# Shaping a minibinder against Usherin

A tryptophan lies on the face of a β-sheet in a fibronectin type-III domain of human Usherin, among phenylalanines, serines and asparagines. This surface is the target for a helical minibinder of 66 residues.

Target sequence: RGANLTASVLNHTAIDVRWAKPTVQDLQGEVEYYTLFWSSATSNDSLKILPDVNSHVIGHLKPNTEYWIFISVFNGVHSINSAGLHATTCDG

Starting binder sequence: SDPETRRILLDNARMILEEVEERSDDEELREAAREFFREFEREADTKPISELFRANFEAYRELLAQ

All structures and binding effects here are computed predictions, not laboratory measurements. Each candidate is made from, and compared with, the best design so far. Mutations are always in the binder, and the residues they contact belong to the target.

## Candidate 1

Q: Met15, on binder helix 1, rests against target Arg1, Asn81 and Ser82. Phe57, on helix 3, covers Ser40, Ala41, Glu66 and Trp68. What does Met15Gln + Phe57Asn do?

A: It scores below the starting design, which stays. No reliable binding geometry emerges. Losing hydrophobic surface may be responsible, though this pair cannot show where.

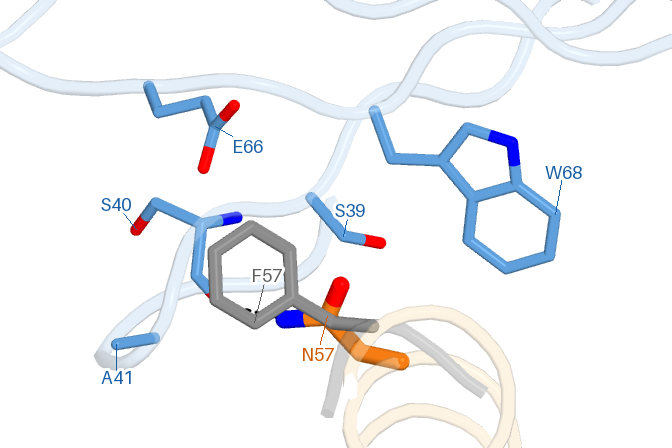
Phe57Asn, with the old side chain in gray, the new in orange, and target residues including Ser40, Ala41 and Trp68 in blue. These views use one predicted model apiece and draw its polar contacts as dashes; some don't hold up in repeat predictions, and the text doesn't count them.

## Candidate 2

Q: Leu9 on helix 1 grazes target Phe70, Phe53 on helix 3 meets Phe37 and Asn44, and Phe57 lies against Trp68. How does Leu9Phe + Phe53Gln + Phe57Ile fare?

A: It underperforms in silico and is dropped. The binder cannot be placed with confidence, perhaps because a ring added to helix 1 cannot replace those taken from helix 3.

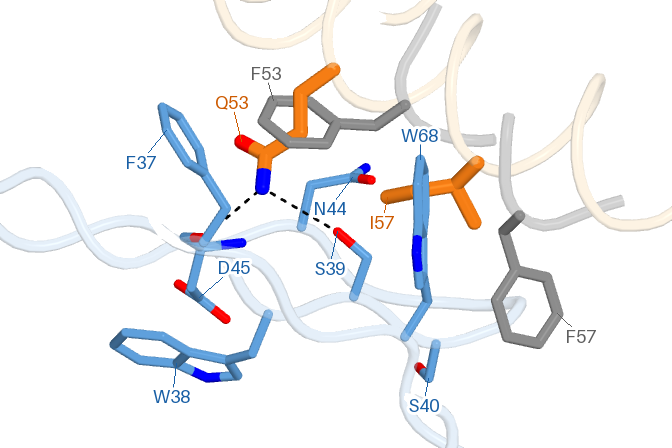
Phe53Gln + Phe57Ile near target Phe37, Asn44 and Trp68.

## Candidate 3

Q: Asn12 on helix 1 touches target Phe70, while Tyr60 on helix 3 leans on Trp68 and His86. What follows from Asn12Arg + Tyr60Gln?

A: The pair scores above the start and becomes the best design so far. Arg12 spans Trp68, Phe70 and Asn81, and Gln60 keeps the tyrosine's partners. Arginine's long chain and flat, charged tip suit aromatic surfaces, a plausible source of the gain, although neither mutation is tested alone.

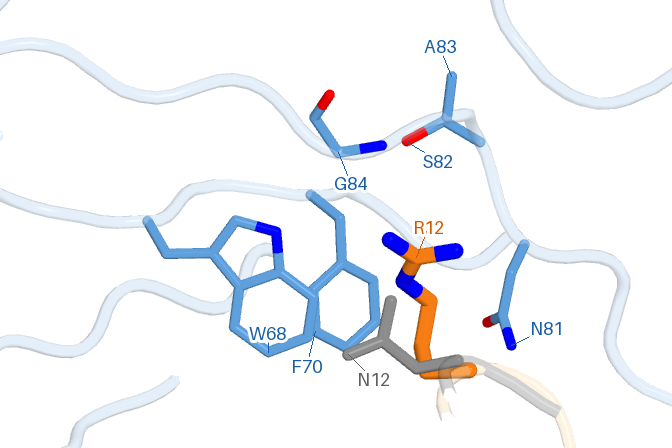
Asn12Arg beside target Trp68, Phe70 and Asn81.

## Candidate 4

Q: Binder Asp11 hydrogen-bonds to target Asn81, next to where Arg12 lies across Trp68 and Phe70. What happens with Asp11Asn + Arg12Glu?

A: The change is computed to be strongly unfavorable and is discarded. No dependable pose is found. A carboxylate probably suits electron-rich ring faces poorly, but altering position 11 may also matter.

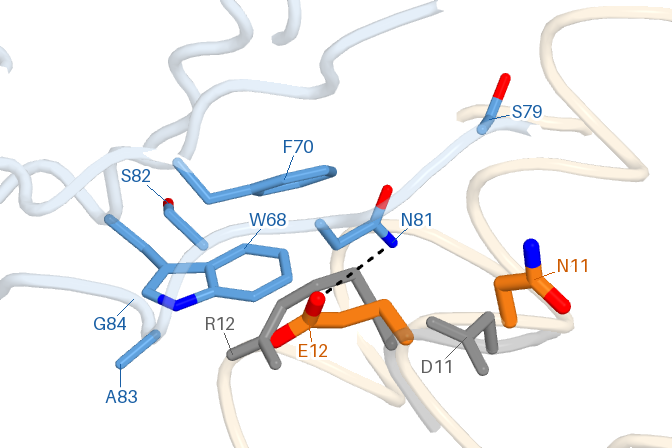
Asp11Asn + Arg12Glu with target Trp68, Phe70 and Asn81.

## Candidate 5

Q: Met15 now touches target Asn81. On helix 3, Phe53 sits against Phe37 and Asn44, and Arg54 only brushes Ala41. Where does Met15Gln + Phe53Met + Arg54Gln land?

A: It scores far above the best design so far and takes its place. Gln15 hydrogen-bonds to the Ser82 backbone, and Met53 fits against Phe37, Asn44 and Asp45. Gln54 hydrogen-bonds to the backbone of Ser40 and Ala41, and both bonds to and rests on Asn44.

Elsewhere, binder Glu4 gains contact with Phe74, Leu9 with Phe37, and Ser50 with Asn44 through a backbone hydrogen bond. Binder Arg12 leaves Trp68 and Asn81, and binder Asn56 leaves Trp68. Flexible packing and amides that pair with exposed backbone may seat the helices better, but the credit belongs to the whole set.

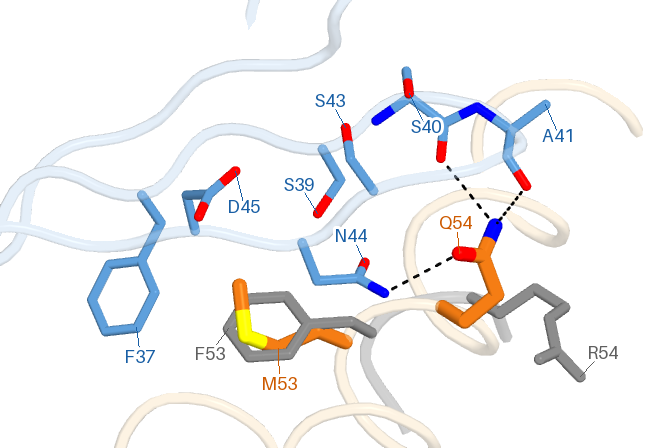
Phe53Met + Arg54Gln among target Phe37, Ser40, Ala41, Asn44 and Asp45.

## Candidate 6

Q: Glu4 on helix 1 touches target Phe74 and hydrogen-bonds to Ser79. Gln54 bonds to Ser40, Ala41 and Asn44, and Phe57 covers Ser39 through Ala41 and Trp68. What of Glu4Val + Gln54Lys + Phe57Gly?

A: This set is predicted to destabilize the complex greatly and is not kept. Val4 retains only Phe74, while Lys54 and Gly57 scarcely reach the target. Binder Ser50 loses its bond to Asn44, and binder Arg61 its salt bridge to Glu66. Helix 3 seems to lose much of its hold.

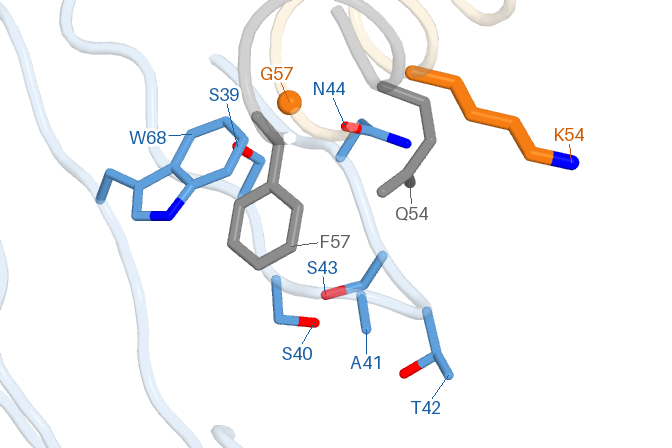
Gln54Lys + Phe57Gly near target Ser39, Ala41, Asn44 and Trp68.

## Candidate 7

Q: With Gln54 bonded around target Ala41 and Asn44, and Phe57 against Trp68, what does Gln54Tyr + Phe57Met bring?

A: It underperforms badly in silico and is set aside. Its placement is uncertain, but tyrosine probably cannot reproduce the amide's hydrogen bonds, and methionine lacks a flat face.

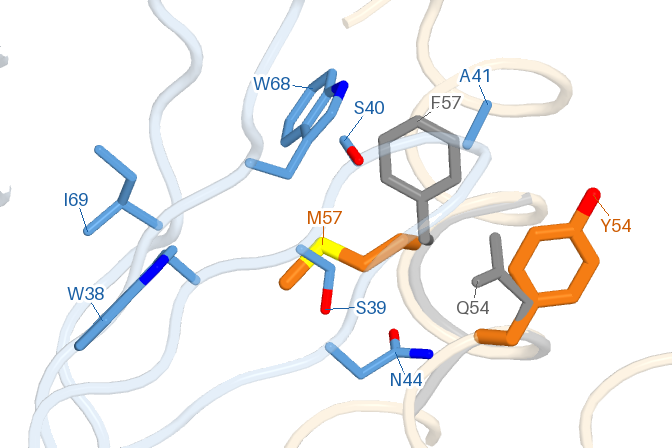
Gln54Tyr + Phe57Met laid onto the earlier design's pose, with target Ser40, Ala41, Asn44 and Trp68.

## Candidate 8

Q: Phe57 bridges target Trp68 and the stretch from Ser39 to Ala41. What does Phe57Asn do alone?

A: It scores far below the best design so far, so Phe57 stays. No convincing complex is modelled. This time the loss traces to one position, where a small amide presumably cannot fill the ring's space.

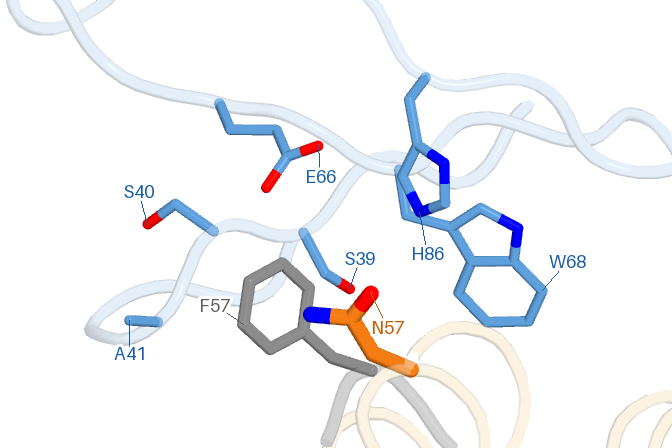
Phe57Asn beside target Ser39, Ser40, Ala41 and Trp68.

## Candidate 9

Q: Arg12 contacts target Phe70, Met53 lies along Phe37, Asn44 and Asp45, and Gln60 touches Trp68. How does Arg12Met + Met53Phe + Gln60Tyr compare?

A: It is computed to be much less favorable and is dropped. Met12 adds Trp68 and Asn81, and Tyr60 adds His86, but Phe53 misses Asp45. Binder Glu4 and Leu9 lose packing, and Gln54 loses its bond to Ala41. Bulkier rings may shift the helices, so that new contacts come at the expense of more useful ones.

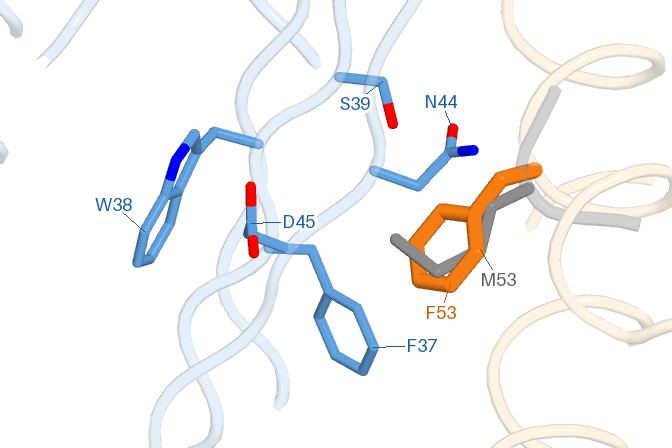
Met53Phe with target Phe37, Asn44 and Asp45.

## Candidate 10

Q: Ile8 on helix 1 nestles among target Phe37, Phe70, Ser72 and Ser79, with a backbone hydrogen bond to Asn81. Glu4 meets Phe74 and Ser79. What comes of Glu4Gln + Ile8Gln?

A: A large destabilization is predicted, and neither mutation is kept. Gln8 gains a hydrogen bond to Ser79 but loses Phe70. Gln4 lets go of the Ser79 backbone, as binder Gln15 does of Ser82. The new bond probably does not repay the cost of burying a polar group beside phenylalanines.

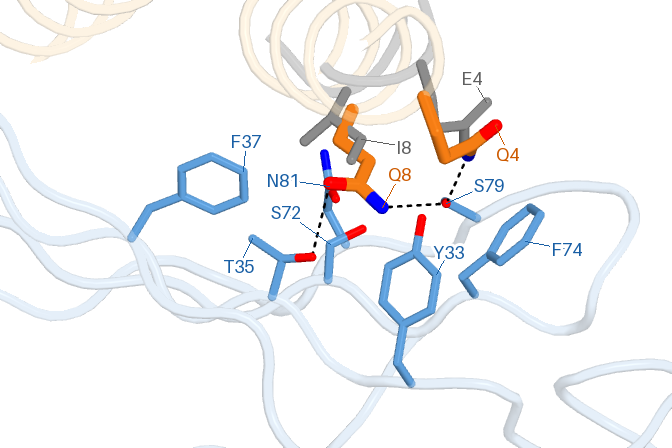
Glu4Gln + Ile8Gln near target Phe37, Ser72, Phe74 and Ser79.

## Candidate 11

Q: Ile8 and Met53 both touch target Phe37, from different helices. What is the effect of Ile8Phe + Met53Phe?

A: The candidate scores far lower and is discarded. It has no trustworthy pose, and crowding by rigid rings around Phe37 is one possible cause.

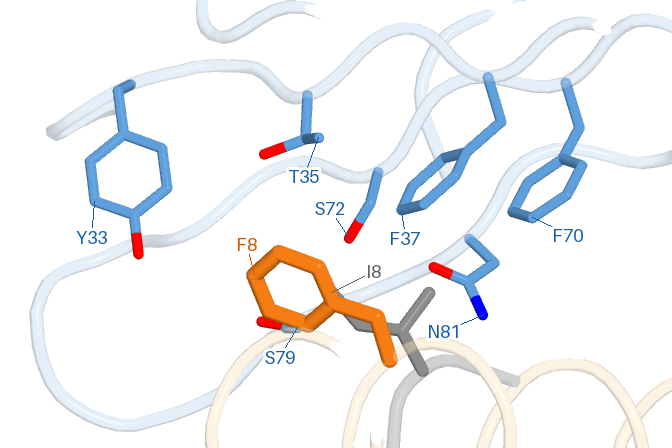
Ile8Phe among target Phe37, Phe70, Ser72 and Ser79.

## Candidate 12

Q: Ile8 and Arg12 share target Phe70, while Gln60 rests on Trp68. How does Ile8Tyr + Arg12Tyr + Gln60Met do?

A: In silico it underperforms by a wide margin, so the design is unchanged. The binding arrangement is unresolved. Tyrosine may be too large for position 8, though the other mutations could contribute.

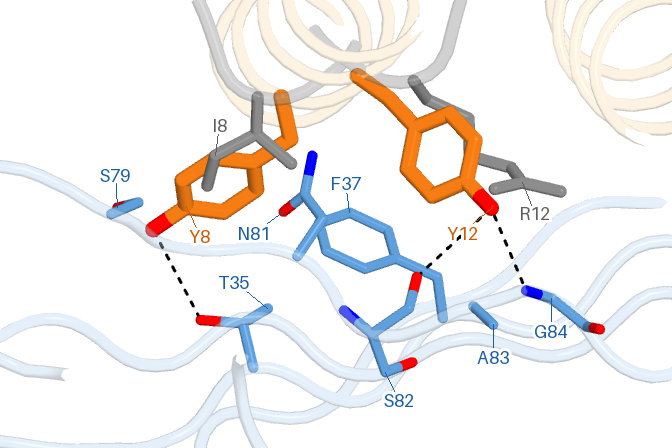
Ile8Tyr + Arg12Tyr with target Phe37, Ser79, Asn81 and Ser82.

## Candidate 13

Q: Phe57 still lies against target Ser39, Ser40, Ala41 and Trp68. What does Phe57Tyr change?

A: It is predicted to stabilize the complex and is carried forward. Tyr57 keeps those partners and adds a hydrogen bond to the Ala41 backbone. The likely advantage is a polar link gained without giving up the ring's packing.

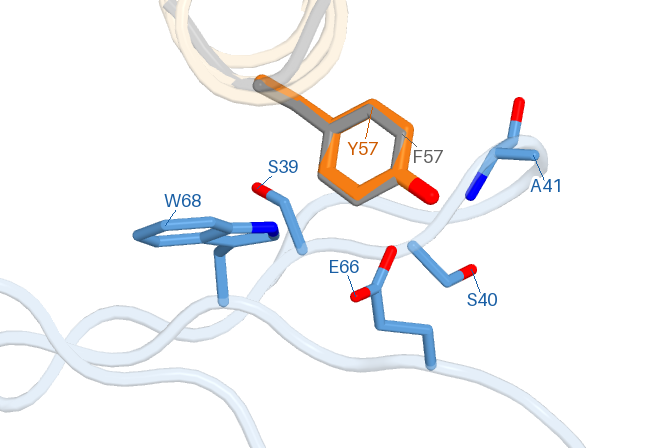
Phe57Tyr beside target Ser39, Ser40, Ala41 and Trp68.

## Candidate 14

Q: Met53 stretches across target Phe37, Asn44 and Asp45. How does Met53Ser fare?

A: It is computed to be highly unfavorable, and methionine stays. Ser53 reaches only Asn44, and neighboring binder Gln54 stops packing against that residue. Serine appears too short to cover Phe37.

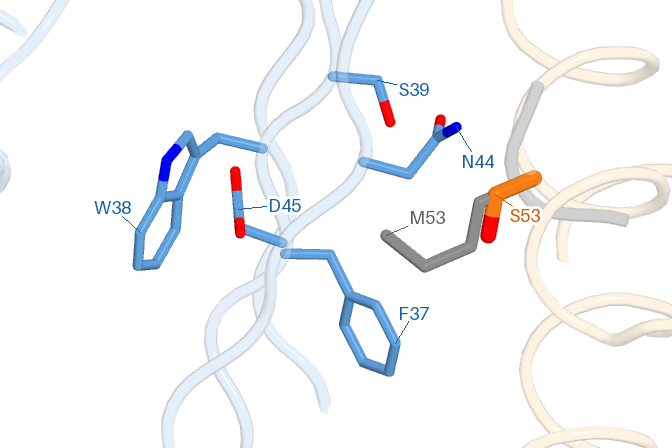
Met53Ser near target Phe37, Asn44 and Asp45.

## Candidate 15

Q: Glu4 now hydrogen-bonds to target Tyr33 and Ser79, Ile8 sits by Phe37 and Phe70, and Arg12 also touches Phe70. What results from Glu4Val + Ile8Leu + Arg12Ala?

A: It scores far below the best design so far and is dropped. No pose is well supported. Lost hydrogen bonds, different branching at position 8 and shorter reach at position 12 could each unsettle helix 1.

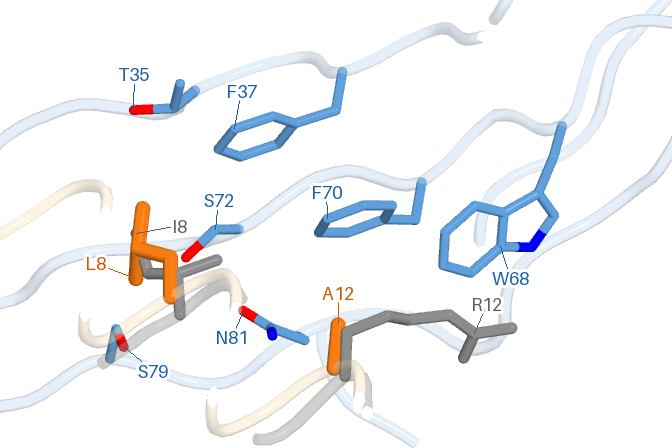
Ile8Leu + Arg12Ala with target Phe37, Trp68, Phe70 and Asn81.

## Candidate 16

Q: Thr5 on helix 1 touches target Phe37, and Tyr57 lies by Trp68 while bonding to Ala41. What about Thr5Ile + Tyr57His?

A: The pair heavily underperforms in silico and is not kept. Ile5 still meets Phe37. His57 keeps Ser39, Ser40 and Trp68 but loses Ala41, and binder Gln15 loses its bond to Ser82. The smaller, more polar ring may span this site poorly, although Ile5 cannot be ruled out.

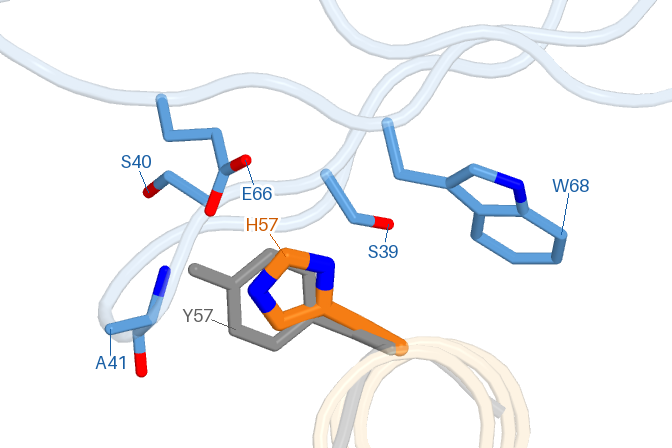
Tyr57His beside target Ser39, Ser40, Ala41 and Trp68.

## Candidate 17

Q: Arg61 on helix 3 forms a salt bridge with target Glu66. What does Arg61His do?

A: It scores about the same, and Arg61 is retained. His61 hydrogen-bonds to Glu66. Binder Glu4 gains a bond to the Ser79 backbone, while Arg12 reaches Trp68 and takes over the Ser82 bond from Gln15. These exchanges may roughly cancel.

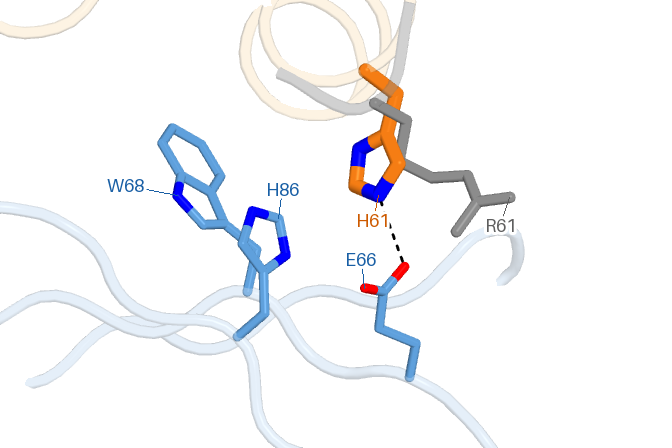
Arg61His with target Glu66, Trp68 and His86.

## Candidate 18

Q: Asp11 bonds to target Asn81, Met53 covers Phe37, Asn44 and Asp45, and Arg61 pairs with Glu66. Where does Asp11Gln + Met53Ser + Arg61Asn land?

A: It is predicted to destabilize the complex substantially and is discarded. Gln11 bonds to the backbone of Ser79 and Asn81, and Ser53 bonds to Asn44 but misses Phe37 and Asp45. Asn61 only skims Glu66 and His86. Since Met53Ser is very unfavorable alone, it may explain much of the loss.

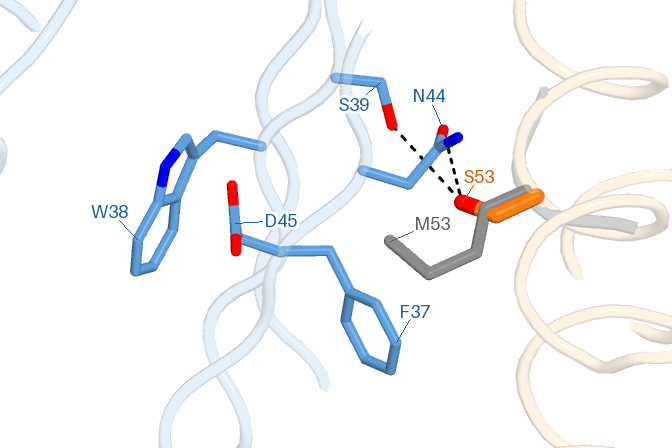
Met53Ser among target Phe37, Ser39, Asn44 and Asp45.

## What the target wants

The best design overall is candidate 13, which scores far above the start and has a confidently predicted interface. It carries Asn12Arg + Met15Gln + Phe53Met + Arg54Gln + Phe57Tyr + Tyr60Gln.

Final binder sequence: SDPETRRILLDRARQILEEVEERSDDEELREAAREFFREFEREADTKPISELMQANYEAQRELLAQ

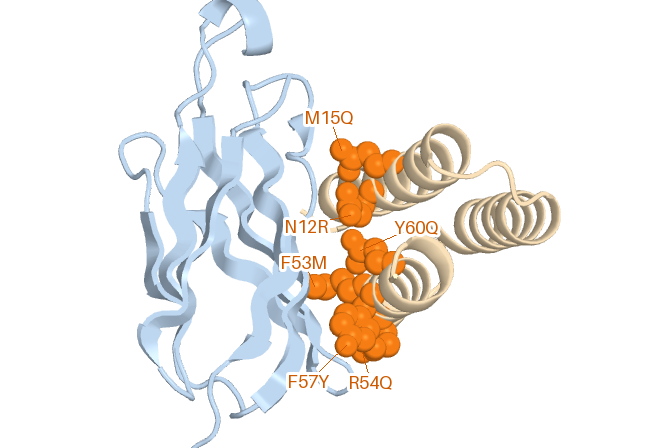
The final complex, with the target in pale blue, the binder in pale orange, and side chains that differ from the start as orange spheres.

The predictions favor a binder that covers target Phe37, Trp68 and Phe70 and hydrogen-bonds to the backbone around them. The clearest evidence comes from single mutations on helix 3. Position 57 favors a large aromatic ring against Trp68, with tyrosine the best tried because, it seems, it also bonds to Ala41. Position 53 favors a long hydrophobic side chain, such as methionine, that reaches Phe37.

The other preferences rest mostly on combined mutations and are less certain. On helix 1, they point to Glu4 for polar contact with target Tyr33 and Ser79, compact Ile8 by the phenylalanines, Asp11 at Asn81, Arg12 over Phe70, and Gln15 at the Ser82 backbone. On helix 3, they point to the amide of Gln54 for target Ser40, Ala41 and Asn44, and to Gln60 beside Trp68. Position 61 accepts either arginine or histidine opposite Glu66.

The predictions argue against small polar residues at binder positions 53 and 57 and, more tentatively, against polar or aromatic residues at 8 and a negative charge at 12. New hydrogen bonds look most useful when the packing against the target's aromatic rings is preserved.